Nanobody substitutions at the interface with demethylmenaquinone methyltransferase

The target is demethylmenaquinone methyltransferase from an Acidobacteriota bacterium, or possibly one domain of it. The binder is a 118-residue nanobody.

Target sequence: MSGYSYSTGEKQWADRMRAMFGSIARRYDLLNHLLSLNTDRYWRKVCVREVLRRTADAGPRVLDLGCGTADLSLAFPASSRVFAGDFSLPMLKMAKRKIRGAGIGRCVALLAADALMLPFEDAVFDAVVSAFVVRNLANRAAGVSEMKRVLRPGGLVGILDFGMPAMPLLGGLYRFYFFQVLPRIGRLVSEVSDAYRYLPQSVGEFPGPEALVRELEQAGFLEVQASSLTGGIAVLWTGRVPGGGFPGPAVPACRPRSL

Starting nanobody: QVQLQESGGGLVQAGGSLRLSCTTSGFTVSDAAGSWFRQAPGEEREFVGRIAFFGSRTRYADSVKGRFTISRDNAKNTFYLQMNSLKTEDTAVYYCAALLVDDVDFYWGQGTQVTVSS

Modelled complex:
Amino acid sequence: MSGYSYSTGEKQWADRMRAMFGSIARRYDLLNHLLSLNTDRYWRKVCVREVLRRTADAGPRVLDLGCGTADLSLAFPASSRVFAGDFSLPMLKMAKRKIRGAGIGRCVALLAADALMLPFEDAVFDAVVSAFVVRNLANRAAGVSEMKRVLRPGGLVGILDFGMPAMPLLGGLYRFYFFQVLPRIGRLVSEVSDAYRYLPQSVGEFPGPEALVRELEQAGFLEVQASSLTGGIAVLWTGRVPGGGFPGPAVPACRPRSL
Amino acid sequence: QVQLQESGGGLVQAGGSLRLSCTTSGFTVSDAAGSWFRQAPGEEREFVGRIAFFGSRTRYADSVKGRFTISRDNAKNTFYLQMNSLKTEDTAVYYCAALLVDDVDFYWGQGTQVTVSS
């Protein structure tokens, strides 16, 4: 019950994504490692470093949109105030356990949220980050517009997702791995077999880096860049909301977890 | 324990006004996003409006925009729905719901009946 007015096709897509990711929540980290060839931790660190480097505030307020099991949220230092939102309750339950296990010094608060209609004021966050989510949104333009809305003027968006390597041989090997090897591995674990098929296909069908650059620019972001990571296997898109220096609304302090 | 209880429903003539209250316990309304939904007999539950986390920004369904107003009172730990210029189409059971920071559950009240007579 997000309050977003889904079209019939958008609702069917959103329901299918929610069901699939809910069913794989226990195995989600394994799937990410397989798809990334075990480099996904590095990519998240790059995303966090880039966001922190470009933020003027020493303790930025960050929204991790579509947080899954909270790996990206947990890559931020304790000086960041992270709000981690996802629509999938199974993912959020796993994230809660992982955050508790990460110990003192993390300031991460979880909440249920629909990326297409975020339950936040305008201009609340210094940064919005999203890893391996944007290709799955029922309406990417609506999701990008909501990211911009909740960002303060001068705020940053950071989107991390898979790409296809540009080199012919590397691209061919990567496509063979993604479309032939992974689905067959997935058949051995029935709980995740649909995800092993869907995720490689969704990467292949996702528009190239230039398409999301144009989508961000059309939404009104400035300084939009697409950076290839690990030979193009992953891409980090960044952009900035026009303006700057405008203080956002007051937000409650994020309380660090205790042990 | 998180609890939400709606009150203030009843029978009202078309063109009239009614104010619903959602009294909450187990959390602070300042840390929550408060939502109102309604369900007419034989229909799906319909979004009415929401007041955002961390402030006073509100959003409304097109069918009620300009007539309904959501607010919160932190001292009384209560969300409100002010319904003005009521129409017979507004007849429904009205539900309060809350989204909480650092809690993954979406919490519902039991509902209160609003009936708008012509």

Numbering is sequential along each chain and follows no antibody scheme. The site includes the target's N-terminus, a loop from Met117 to Asp122, strand residues such as Phe83 and Leu110, a helix bearing Leu89 and Leu92, and the C-terminal tail. All structures are computational predictions, and the effects are calculated from their interfaces, not measured. Each design is made from, and compared with, the best nanobody so far, called the parent.

(1) Arg50Tyr in CDR2 loosens the binder's predicted hold on the target. Arg50 hydrogen bonds to the backbone of target Met1, whereas the tyrosine design cannot be placed reliably on the target. A rigid ring may fit poorly where the flexible arginine reaches a backbone partner. The parent is unchanged.

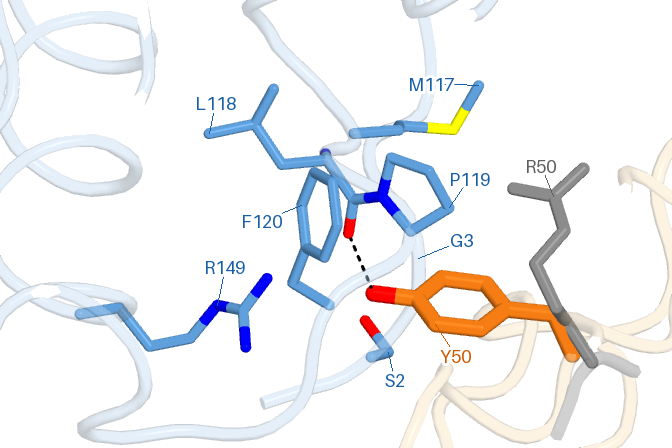
Arg50Tyr, with the old side chain in gray, the new one in orange, and target residues including Ser2, Met117 and Pro119 in blue. These views use one predicted model apiece and draw its polar contacts as dashes; the text follows the consensus of the predictions, so the two can differ.

(2) The CDR2 variant Ser56Gly has about the same predicted affinity as the parent. Both residues hydrogen bond to target Glu121 through their backbone, which suggests that the serine hydroxyl contributes little. Ser56 is retained.

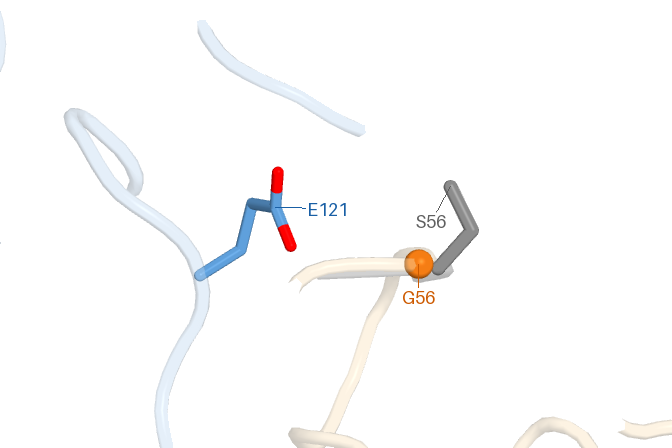
Ser56Gly beside target Glu121.

(3) With Gly55Lys in CDR2 and Val104Leu in CDR3, the binder is predicted to underperform the parent. Gly55 only grazes target Glu121, and Val104 rests against target Leu89 and Leu92. The new design has no dependable binding geometry. Replacing glycine may strain the loop, or leucine may fit the helix poorly, but the effects cannot be separated. Neither substitution is kept.

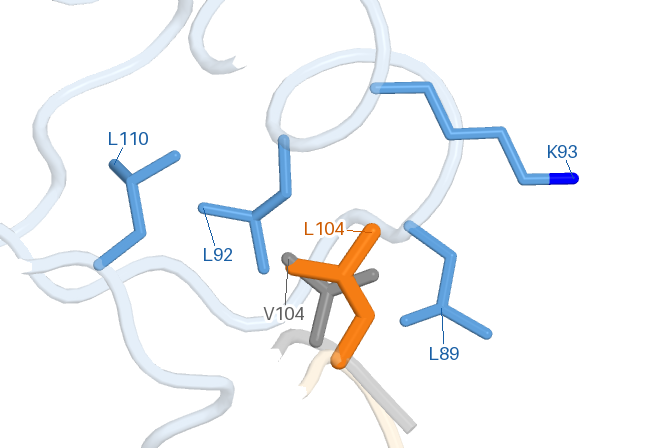
Val104Leu with target Leu89, Leu92, Lys93 and Leu110.

(4) The sequence containing Asp31Glu in CDR1 is expected to bind about as tightly as the parent. Asp31 brushes target Pro252, while the longer glutamate reaches target Arg255 to form a salt bridge. Binder Asp102 also gains packing against target Arg257. Ion pairs at the edge of an interface compete with water, which may explain the lack of benefit. Asp31 stays.

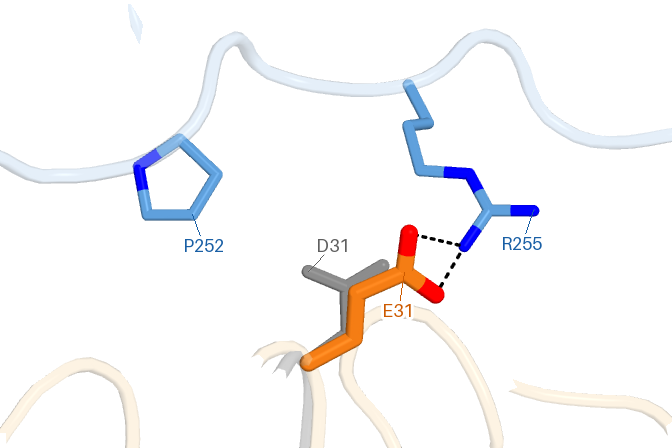
Asp31Glu with target Pro252 and Arg255.

(5) Val101Ile and Asp102Glu, both in CDR3, leave the modelled hold essentially as it was. Either side chain at 101 contacts target Phe83. Glu102 keeps the packing against target Ala109 and the backbone pairing with Leu110, and adds contact with Pro256. It gives up the aspartate's side-chain hydrogen bond to Leu110 and its salt bridge with target Arg257. The preserved contacts may matter more than those exchanged. The pair is not carried forward.

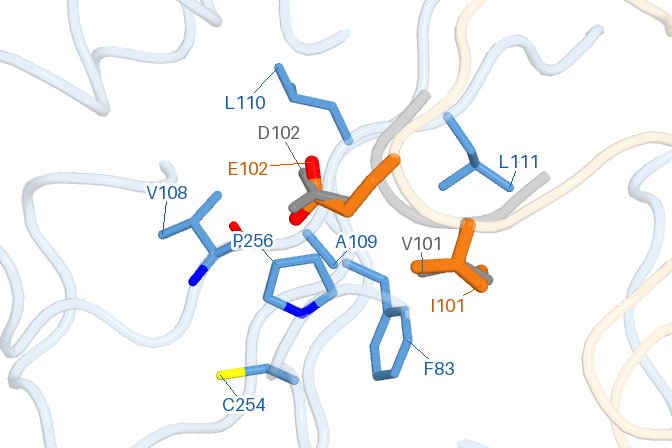
Val101Ile and Asp102Glu with target Phe83, Ala109, Leu110 and Pro256.

(6) The CDR2 variant Phe53Tyr loses predicted affinity. Phe53 pairs its backbone with that of target Pro119 and lies against Pro119 and Phe120. With tyrosine, no convincing complex is predicted. The only addition is a hydroxyl, so this nonpolar patch may lack the room or the polar partner it needs. Phe53 is retained.

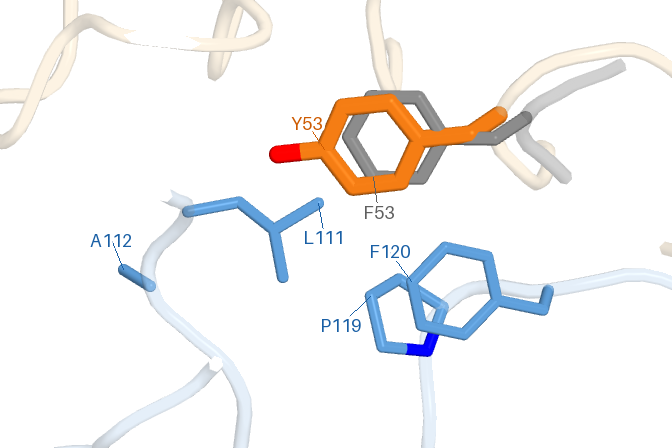
Phe53Tyr with target Leu111, Ala112, Pro119 and Phe120.

(7) With Arg50Phe in place, the binder is computed to underperform the parent. Arginine's hydrogen bond to the backbone of target Met1 is unavailable to phenylalanine, and the placement of the binder is again uncertain. Since tyrosine also does worse, the likely cause is the ring or the loss of arginine, not the hydroxyl. Arg50 stays.

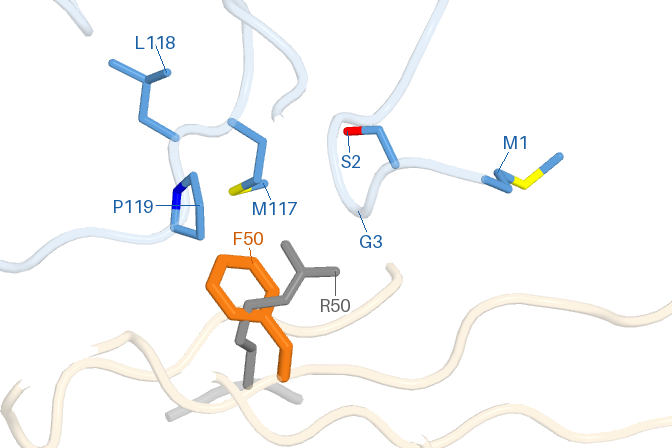
Arg50Phe with target Met1 to Gly3 and Met117 to Pro119.

(8) The sequence containing Arg59Gln in CDR2 and Val104Ile in CDR3 is predicted to bind more tightly. Gln59 keeps arginine's contact with target Met117. It forfeits a salt bridge with target Glu146 but removes a positive charge close to target Arg149. Ile104 keeps valine's contacts with target Leu89 and Leu92 and extends to Lys93 and Leu110. Less repulsion and fuller packing are both plausible causes, and neither is isolated. The gain comes despite the loss of binder Leu99's contact with target Pro119 and of Arg50's bond to Met1, so that bond alone may not explain the results at position 50. This design becomes the parent.

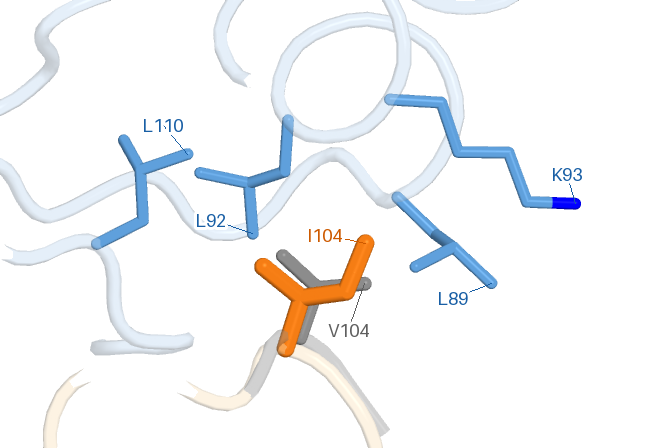
Val104Ile with target Leu89, Leu92, Lys93 and Leu110.

(9) Phe54Trp in CDR2 makes the predicted hold much tighter. Phe54 sits among target Phe83, Phe120, Val251 and Pro252. Tryptophan keeps all but Val251 in this model, and neighboring Gly55 gains a backbone hydrogen bond to target Glu121. The larger indole may fill this aromatic, nonpolar patch better, although the contacts alone do not explain the size of the gain. Trp54 is carried forward.

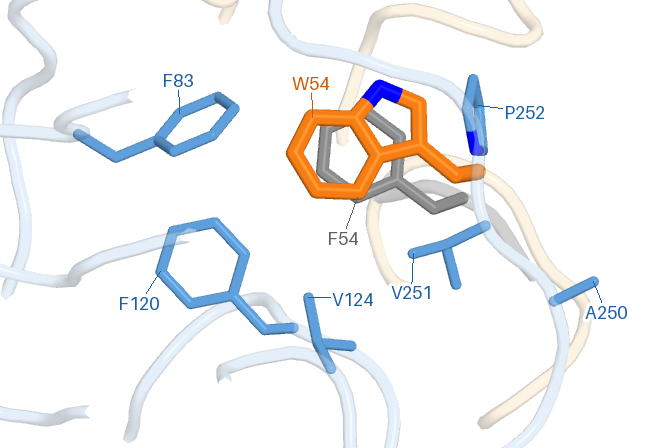
Phe54Trp with target Phe83, Phe120, Val124, Val251 and Pro252.

(10) The variant Ile104Phe shows a loss of predicted affinity. The ring still meets target Leu89, Leu92 and Lys93 but trades Leu110 on the strand for Lys96 on the helix. Binder Arg50 gains a hydrogen bond to the backbone of target Met117, while binder Phe47, Gly55 and Leu99 lose their interactions with target Met117, Glu121 and Ala112, respectively. Phenylalanine may be too bulky to settle between helix and strand without disturbing other contacts. Ile104 is retained.

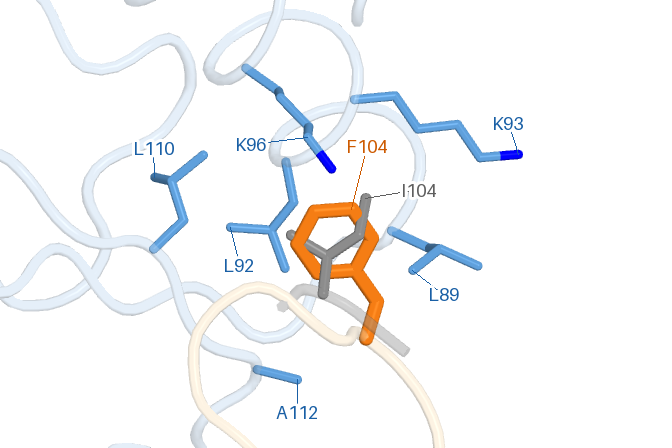
Ile104Phe with target Leu89, Leu92, Lys93, Lys96 and Leu110.

(11) With Phe53Glu in place, the binder is predicted to fall far below the parent. The ring that covers target Pro119 and Phe120 is gone, and no reliable binding mode emerges. Burying a carboxylate against these nonpolar residues is probably costly. Together with the tyrosine result, this suggests that the position tolerates polar groups poorly. Phe53 stays.

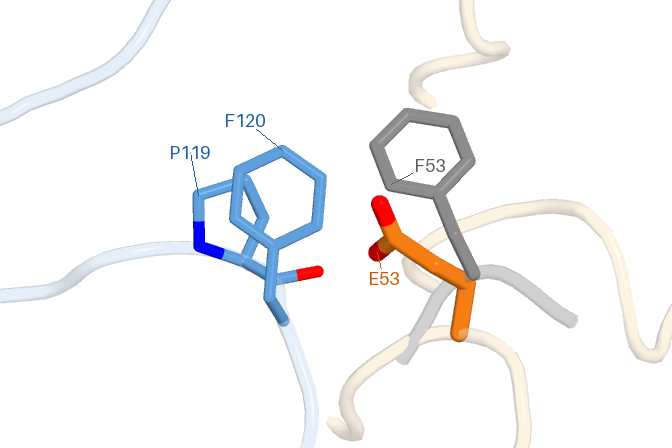
Phe53Glu with target Pro119 and Phe120.

(12) The sequence containing Gln59Arg and Ile104Val is expected to bind more loosely. Arg59 recovers the salt bridge with target Glu146, along with the like-charge approach to Arg149, and Val104 no longer reaches target Lys93. Binder Leu100 gains contact with target Arg257, but Arg50 and Gly55 lose their interactions with target Pro119 and Glu121, respectively. This reversal of design 8 supports the Gln59 and Ile104 pair in the presence of Trp54, again without separating them. The parent is unchanged.

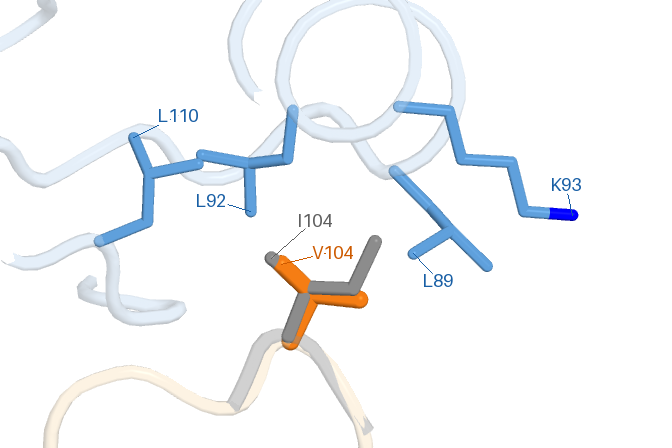
Ile104Val with target Leu89, Leu92, Lys93 and Leu110.

(13) Phe106Glu in CDR3 tightens the modelled hold. Phe106 simply rests against target Met1, whereas glutamate keeps that contact and adds a hydrogen bond to its backbone. Binder Ala97 and Leu99 also come against Met1, and Ala52 meets target Glu121, while Leu99 leaves target Ala112. A carboxylate probably suits the chain's amino terminus, which offers hydrogen-bond donors and can carry a positive charge. This design becomes the parent.

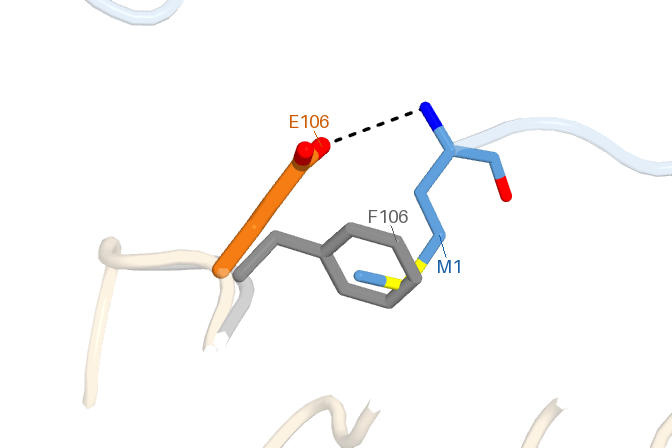
Phe106Glu beside target Met1.

(14) The variant combining Asp31Val in CDR1 and Ala97Phe in CDR3 shows a large loss of predicted affinity. In the parent, Asp31 lies at the fringe near target Pro252 and Ala97 contacts target Met1. Neither replacement makes a stable contact, and the binder shifts on the target. Binder Ala52 loses target Phe120 and Glu121, and Arg50's hydrogen bond, present again in the parent, moves from the backbone of Met1 to that of Met117. Binder Arg45 and Leu99 gain contacts with target Met1 and Ala112, respectively. Crowding by the ring at 97 could explain the shift, but a role for Val31 cannot be excluded. Both are discarded.

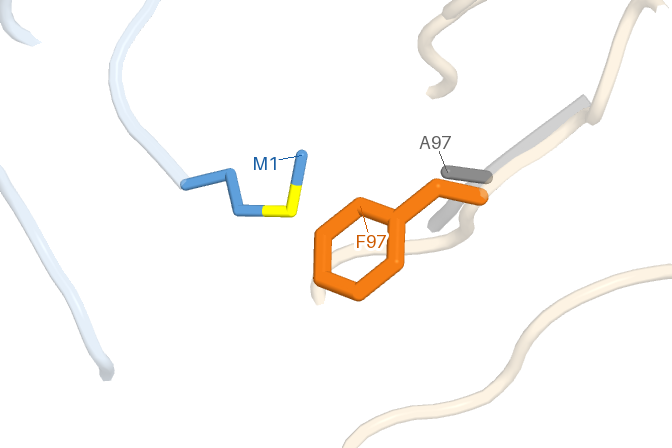
Ala97Phe beside target Met1.

(15) With Ala52Val and Arg57Ser in CDR2, the binder roughly matches the parent in predicted affinity. Val52 adds target Pro119 to alanine's contacts with Phe120 and Glu121. Ser57 still hydrogen bonds to target Glu121 but loses the salt bridge with Asp122 and the packing against Arg149, while relieving the repulsion from that arginine. These gains and losses may cancel. The parent is retained.

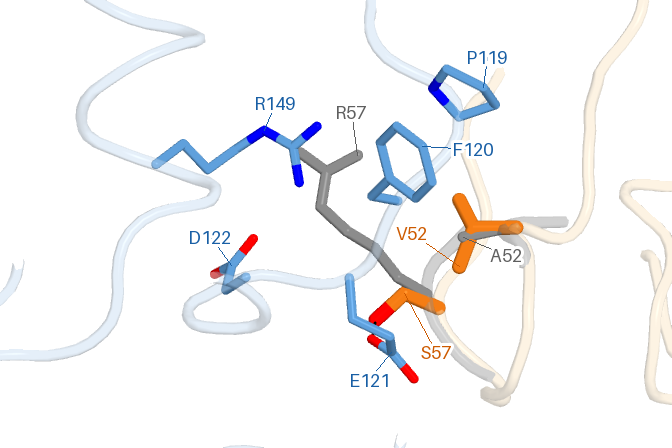
Ala52Val and Arg57Ser with target Pro119 to Asp122 and Arg149.

Design 13 is the best of the series. It carries Phe54Trp, Arg59Gln, Val104Ile and Phe106Glu, has a confidently modelled interface, and is predicted to bind far better than the starting nanobody.

Final sequence: QVQLQESGGGLVQAGGSLRLSCTTSGFTVSDAAGSWFRQAPGEEREFVGRIAFWGSRTQYADSVKGRFTISRDNAKNTFYLQMNSLKTEDTAVYYCAALLVDDIDEYWGQGTQVTVSS

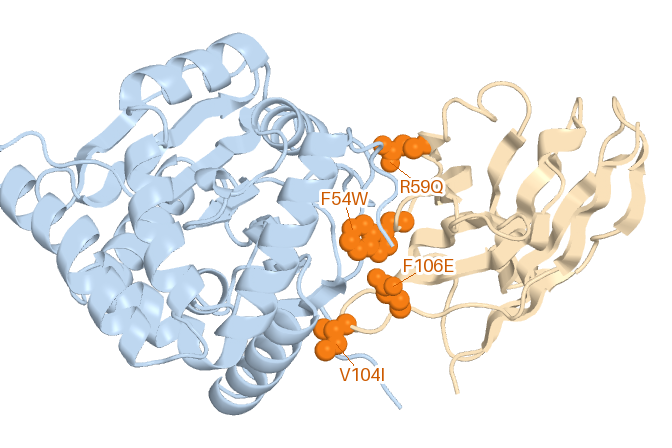
The final complex, with the target in pale blue, the binder in pale orange, and side chains that differ from the start as orange spheres.

The predictions favor a binder with large aromatic side chains in CDR2: phenylalanine at 53 against target Pro119 and Phe120, and tryptophan at 54 among target Phe83, Phe120, Val124, Val251 and Pro252. Backbone hydrogen bonds join CDR2 to target Pro119 and Glu121, and binder Asp102 and Asp103 to target Leu110. Isoleucine at 104, between the target's helix and strand, is favored jointly with neutral glutamine at 59. Around target Met1, the preferred residues are glutamate at 106 and arginine at 50, both able to hydrogen bond to its backbone.

The predictions disfavor polar groups at 53, aromatic rings at 50 and phenylalanine at 104, as well as the pairs Gly55Lys with Val104Leu and Asp31Val with Ala97Phe. An added salt bridge at the rim brings no clear computed benefit. Overall, they favor well-fitted nonpolar packing supported by hydrogen bonds to the target's backbone.